Editing a nanobody against a DUF86 domain-containing protein

The target, a DUF86 domain-containing protein: MNDRDLTILKKMIRYADEIEWTIEKMNLDFEMFESDFIAKNAIAMCILQIGELVGKLTEETKKKYNKMPWKDIRSIRNIAAHNYGELDNEVLWETVTDDIPKLKDYCENILSENNN

The starting nanobody (both chains are numbered sequentially): QVQLVESGGGMVQPGGSLRLSCAASGFTFSKKGMSWVRRAPGKGPEWVSYISFGGSTTIYADSVKGRFTISRDNAKNTLYLQMNSLKPEDTALYYCARSAYLLPGQADYWGQGTQVTVSS

Predicted complex (target, then binder):
Amino acid sequence: MNDRDLTILKKMIRYADEIEWTIEKMNLDFEMFESDFIAKNAIAMCILQIGELVGKLTEETKKKYNKMPWKDIRSIRNIAAHNYGELDNEVLWETVTDDIPKLKDYCENILSENNN
Amino acid sequence: QVQLVESGGGMVQPGGSLRLSCAASGFTFSKKGMSWVRRAPGKGPEWVSYISFGGSTTIYADSVKGRFTISRDNAKNTLYLQMNSLKPEDTALYYCARSAYLLPGQADYWGQGTQVTVSS
Repeated sequence: MNDRDLTILKKMIRYADEIEWTIEKMNLDFEMFESDFIAKNAIAMCILQIGELVGKLTEETKKKYNKMPWKDIRSIRNIAAHNYGELDNEVLWETVTDDIPKLKDYCENILSENNN
Repeated sequence: QVQLVESGGGMVQPGGSLRLSCAASGFTFSKKGMSWVRRAPGKGPEWVSYISFGGSTTIYADSVKGRFTISRDNAKNTLYLQMNSLKPEDTALYYCARSAYLLPGQADYWGQGTQVTVSS
């Protein structure tokens, strides 16, 4: 795996960590998250960055680790985007509490397999 | 331990209706998104529908839109799938799955499934 892809995976993990840290630091639950536009915007920015980073991974890496649904993960930015309607707070909250930890774990496993 | 138990399957004629249920235990049901996934004979799993943990968002595969309705009762830890206007193509083993929105085909826990057969 080239060094650029390893750097991308490390950045994805850092943004995932920032989401977790924000939730813990602010002691967020769903009701607080739903009403706190500052927390939502900070978390949404991290999610946007993760989706952009997936788009920068090489096709070689995506083919090698094809058990991860990279296309679906790249679409994560649509959850954070304010298109023509309100953010679905329940979907966003599920994404950050359930999906992001799974994505982080998978990225960490890839790094471990490459001695990082 | 997480358990998901599906019920309500059976045989029905084309155009008929069935309501599937899934009893959940071993986790906080009201905090987890849920999906229905089906496996037709000789085919791999096909995602059918998703509902967010509080029910504010429901999403359907194109093949079932307008015919199927996913719902949940968080007080009873139960997930439902109302299936109307059933077609022979809907014949499958239907699974209740605990899954997040992004990864509906990557459910971490599955039931044993309930058989739905649509034939004349």

All structures and binding effects here were computed rather than measured, so read them as predictions.

1. The first design combined S52R in CDR2 with D108W in CDR3. Binder Ser52 had hydrogen-bonded to target Glu90, and binder Asp108 had formed a salt bridge with target Lys102. In predicted binding, the pair fell far short of the starting nanobody, which remained the baseline. No reliable bound arrangement emerged. Each edit put a bulky side chain in place of a short polar contact, so either could have been responsible.

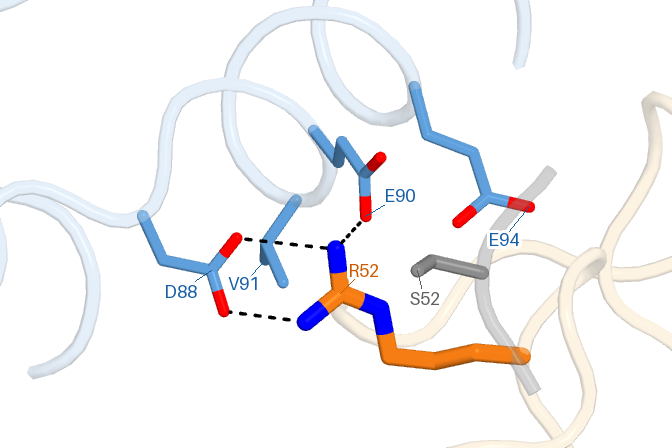
S52R near target Asp88, Glu90, Val91 and Glu94, with the old side chain gray, the new one orange and the target's residues blue. Dashes in these pictures mark polar contacts in a single prediction; the text follows the consensus of the predictions, so the two can differ.

2. A100G and A107S both lay in CDR3. Binder Ala100 had only grazed target Glu94, Asp98 and Asp99, and Ala107 had made no lasting contact. The edits were predicted to strengthen binding, and this design became the baseline. Gly100 stayed as lightly engaged, and Ser107 brushed target Lys102. Nearby, binder Leu102 gained packing against target Asp72 and Ile73, and binder Leu103 against target Met68. The loop may have settled more closely, though neither edit could be credited alone.

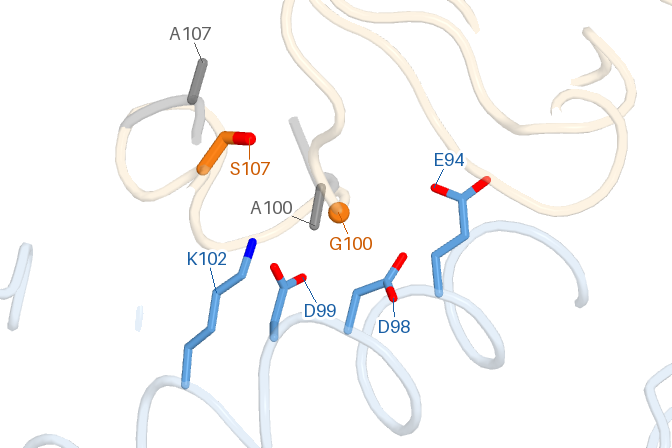
A100G and A107S with target Glu94, Asp98, Asp99 and Lys102.

3. Next came G100Y and L102I in CDR3. Binder Gly100 had scarcely met the target, whereas Leu102 had rested against target Asp72, Ile73, Ile76 and Asp99. The computed outcome was a decline in binding. Tyr100 lay against target Asp98 and Asp99, but Ile102 lacked the packing with target Asp72 and Ile73, and binder Leu103 also lost contacts. Tyrosine's bulk or isoleucine's branching near the backbone may have unseated the loop.

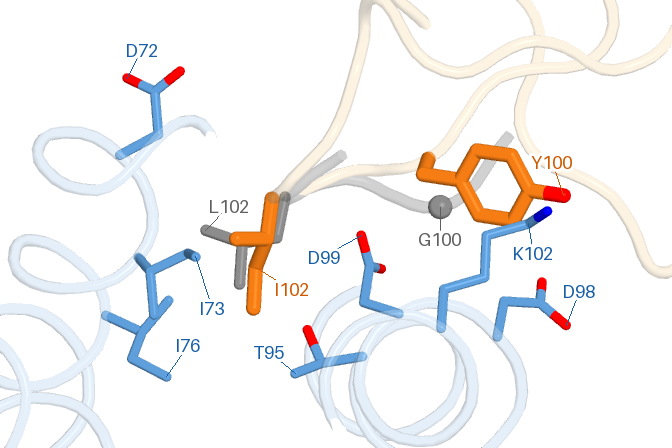
G100Y and L102I among target residues including Asp72, Ile73, Ile76, Asp98 and Asp99.

4. F53Y added a hydroxyl to a CDR2 ring that had sat against target Phe30, Glu90 and Glu94. In the models, it appeared to compromise binding severely. Tyr53 kept that packing but lost the backbone hydrogen bond to target Glu94, and the salt bridge from binder Lys32 to target Asp98 disappeared. Making room for the hydroxyl may have shifted the binder enough to disturb distant contacts.

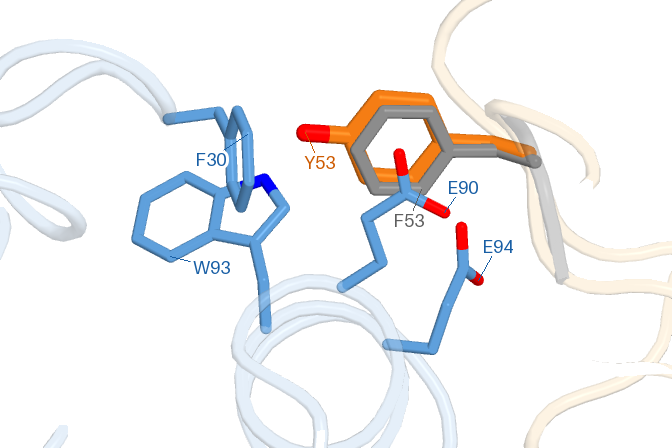
F53Y with target Phe30, Glu90, Trp93 and Glu94.

5. S99G removed a CDR3 side chain that had only skimmed target Glu94. Predicted binding was essentially unaffected, and the edit was not kept. Gly99 lightly met target Asp98 and Lys102, and binder Leu103 gained packing against that lysine. The serine seemed to contribute little here.

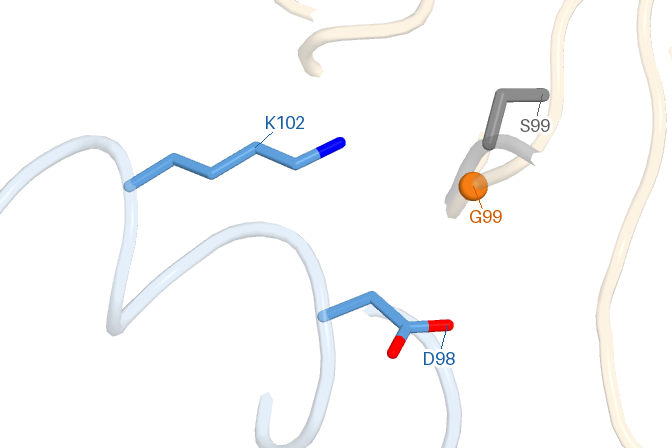
S99G with target Asp98 and Lys102.

6. This design paired F53Y with Y101I in CDR3. Binder Phe53 had lain against target Phe30, Glu90 and Glu94, while Tyr101 had contacted target Val91 and bonded through its backbone to target Asp99. The modeled hold on the target was far looser, and no dependable placement was found. F53Y alone had already been very costly, so the effect of Y101I could not be separated.

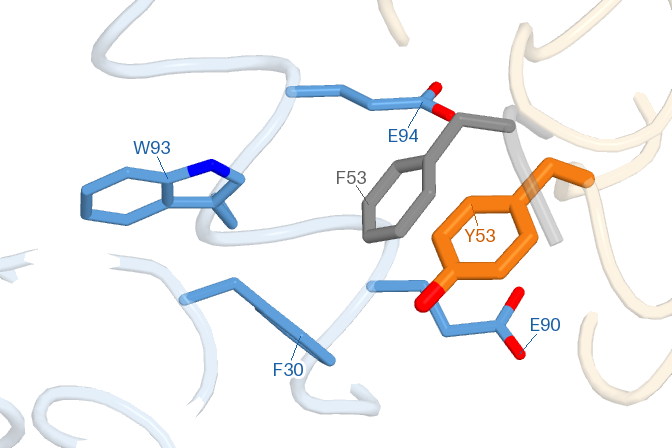
The F53Y edit of this pair, beside target Phe30, Glu90, Trp93 and Glu94.

7. S56R replaced a CDR2 serine that had hydrogen-bonded to target Asp88 and Glu90. The design's predicted binding roughly paralleled the baseline's, and serine stayed. Arg56 formed salt bridges with target Glu34 and Glu90, leaned on target Phe30 and bonded to the backbone of target Glu86, but gave up the bond to Asp88. The cost of ordering and desolvating a long charged side chain may have offset the new contacts.

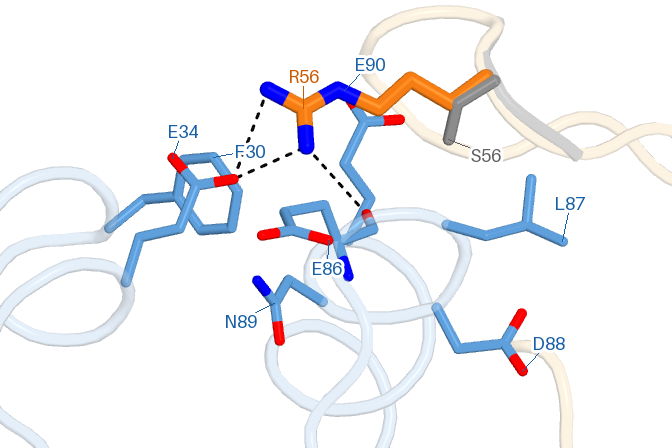
S56R among target residues including Phe30, Glu34, Glu86, Asp88 and Glu90.

8. L102D put a carboxylate where the CDR3 leucine had nestled among target Asp72, Ile73, Ile76 and Asp99. It was predicted to weaken binding greatly. The complex could not be modeled with confidence, but aspartate probably sacrificed hydrophobic packing against the isoleucines while being repelled by the target's acids.

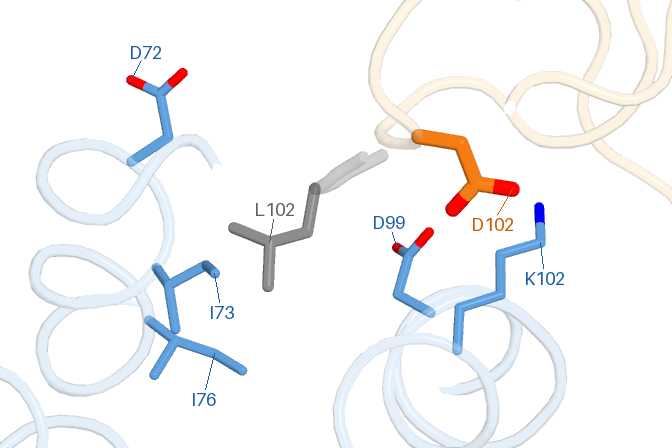
L102D laid onto the baseline's pose, with target Asp72, Ile73, Ile76, Asp99 and Lys102.

9. G100A and Q106N were made together in CDR3. Binder Gly100 had made only glancing contact, while Gln106 had bonded to the backbone of target Lys67 and rested on target Met68. The result was a drop in predicted binding. The shorter Asn106 lost those contacts, and binder Leu102 and Leu103 lost some packing. Reduced reach or the restored methyl group could explain this. Binder Asp108 regained its salt bridge with target Lys102, as it had in design 3, without rescuing either design.

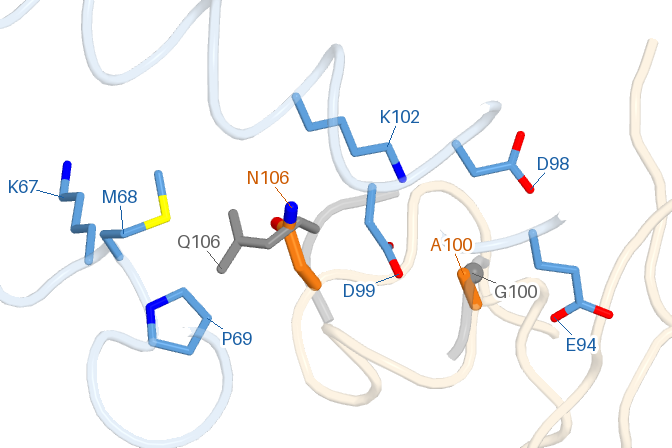
G100A and Q106N among target residues including Lys67, Met68, Asp99 and Lys102.

10. G33R introduced a long side chain in CDR1, where glycine had made a backbone hydrogen bond to target Glu94. By the calculations, it appeared to impair binding. Arg33 formed salt bridges with target Asp98 and Asp99 but sat near the like charge of target Lys102. Binder Leu102 and Leu103 lost their backbone bonds to target Asp99, suggesting that arginine competed with CDR3 for that acid.

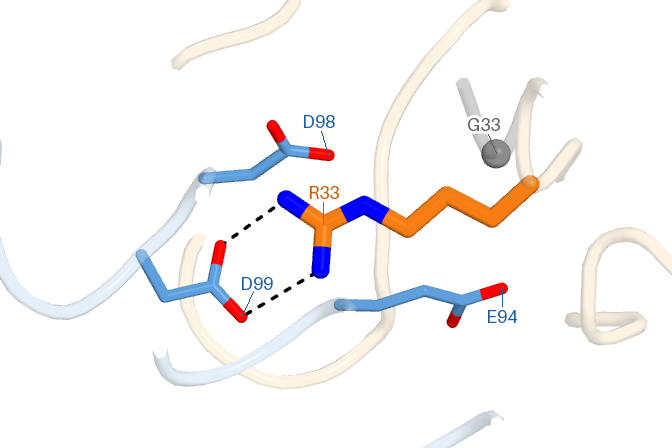
G33R with target Glu94, Asp98 and Asp99.

11. K32Y exchanged the CDR1 lysine that had formed a salt bridge with target Asp98. Predicted binding was sharply diminished. With no trustworthy pose to inspect, the likeliest reason was that a neutral ring could not replace the charge pairing.

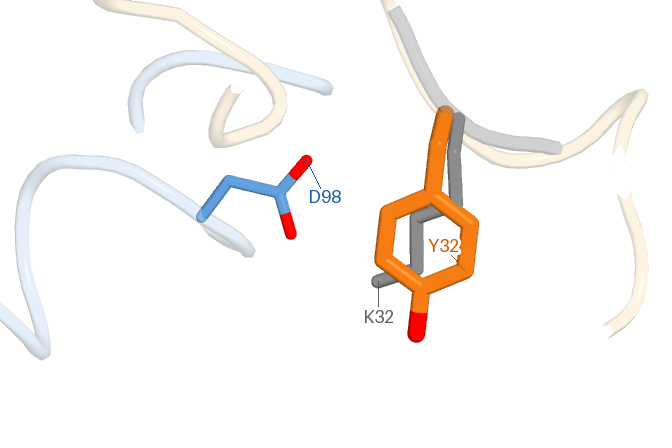
K32Y laid onto the baseline's pose, beside target Asp98.

12. P104K altered a CDR3 proline that had no persistent contact with the target. The computed hold was tighter, and this design became the baseline. Lys104 made no stable contact in this model either, so direct contacts did not explain the gain. Binder Leu102 added packing against target Thr95, and binder Leu103 against target Lys102. Releasing proline's backbone constraint, or adding positive charge near an acidic surface, may have helped.

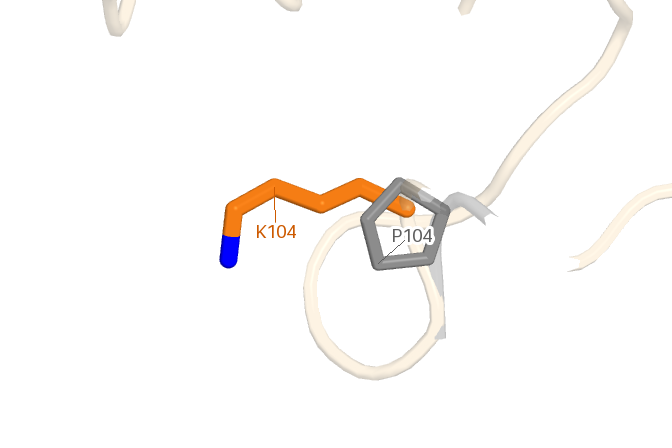
P104K, with no target residue near enough to be drawn.

13. G54N added a side chain to a CDR2 glycine whose backbone had hydrogen-bonded to target Glu90. The design underperformed the baseline in predicted binding. Asn54 made its own hydrogen bond and packing with that glutamate, but the bonds to it from binder Ser52 and the Ser56 backbone were lost. The side chain probably distorted the turn cradling the acid.

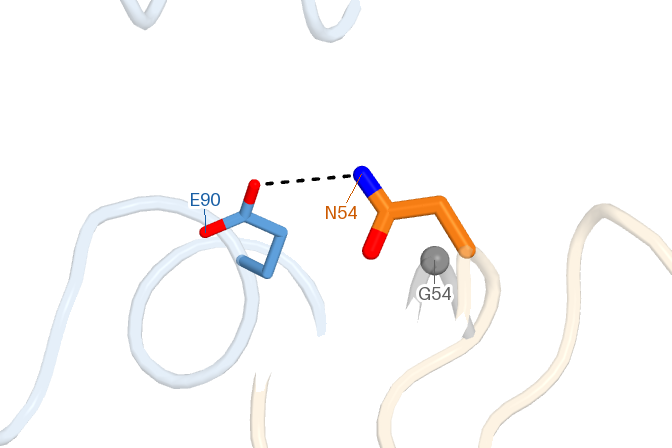
G54N beside target Glu90.

14. G54P changed the same glycine, with its backbone bond to target Glu90. It was predicted to weaken binding. Pro54 rested against the glutamate but had no amide hydrogen to donate, and binder Ser52 and Ser56 lost hydrogen bonds too. Together with G54N, this suggested that the turn depended on glycine's small size and backbone freedom.

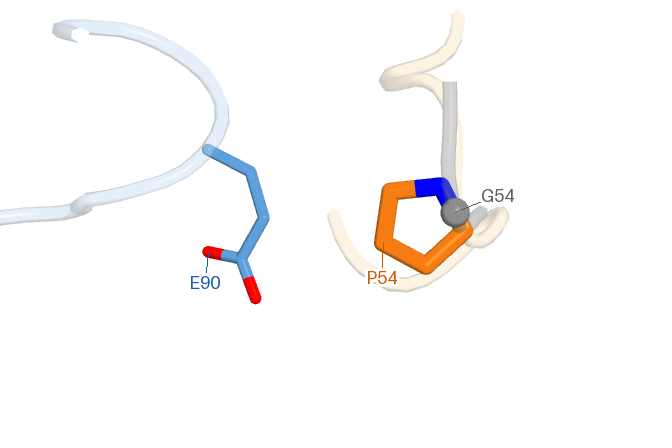
G54P beside target Glu90.

15. S99G was made on the baseline that now carried Lys104, where binder Ser99 still only brushed target Glu94. The computed outcome was an improvement in binding, and the edit was carried forward. Gly99 had no lasting contact, binder Tyr101 lost its packing with target Val91, and binder Leu103 lost its backbone bond to target Asp99, so the contacts did not account for the gain. Since the edit was neutral in design 5, its value may have depended on the loop context created by P104K.

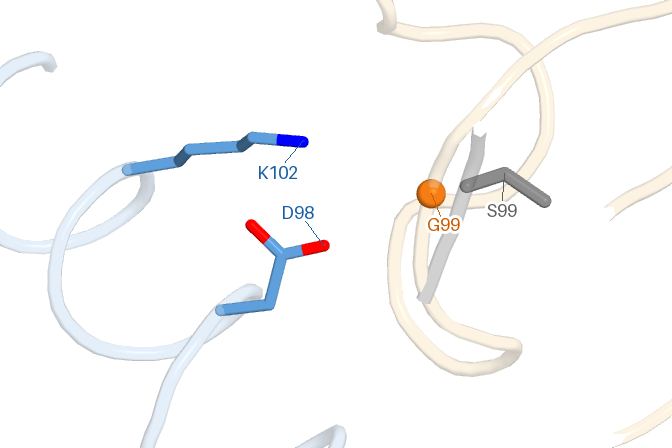
S99G in the binder carrying Lys104, with target Asp98 and Lys102.

16. G100Y and K104D were combined in CDR3. Binder Gly100 had grazed target Glu94 and Asp99, and in this baseline Lys104 had formed a salt bridge with target Asp72. In the models, the pair appeared to undermine binding severely, leaving no credible pose. Charge reversal near target Asp72 and crowding by tyrosine were both plausible causes.

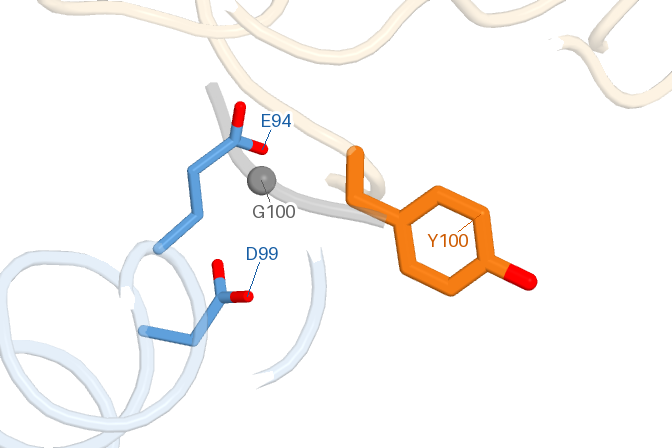
G100Y laid onto the baseline's pose, with target Glu94 and Asp99.

The best overall was design 15, carrying S99G, A100G, P104K and A107S. Its predicted binding was far better than the starting nanobody's, with moderate confidence in the modeled interface.

Its sequence: QVQLVESGGGMVQPGGSLRLSCAASGFTFSKKGMSWVRRAPGKGPEWVSYISFGGSTTIYADSVKGRFTISRDNAKNTLYLQMNSLKPEDTALYYCARGGYLLKGQSDYWGQGTQVTVSS

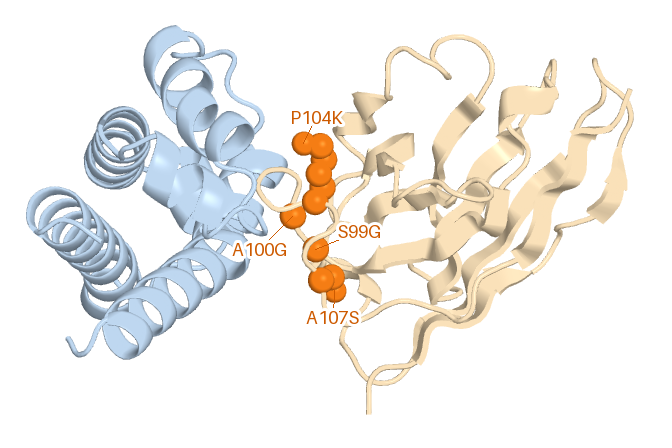
The whole final complex, with the target pale blue, the binder pale orange and the side chains that differ from the start as orange spheres.

Against this largely acidic, helical surface, the predictions favored keeping the CDR1 and CDR2 contacts. In the binder, that meant a positive Lys32 for target Asp98, Gly33 and Tyr50 bonding to target Glu94, and the plain aromatic ring of Phe53 against target Phe30 and Trp93. The small binder residues Ser52, Gly54, Gly55, Ser56 and Thr57 supplied hydrogen bonds around target Asp88 and Glu90, although position 56 tolerated arginine.

In CDR3, the predictions favored hydrophobic Leu102 and Leu103 over the patch around target Pro69, Ile73 and Ile76. They also favored binder Lys104 near target Asp72 and, with that lysine present, Gly99. Binder Gly100 and a Gln106 long enough to reach the backbone of target Lys67 looked preferable, though only paired edits supported them. The models argued against a hydroxyl on binder Phe53, larger residues at 33 or 54, loss of the charge at 32, and an acid at 102 or possibly 104. New salt bridges brought no predicted gain when they displaced existing hydrogen bonds.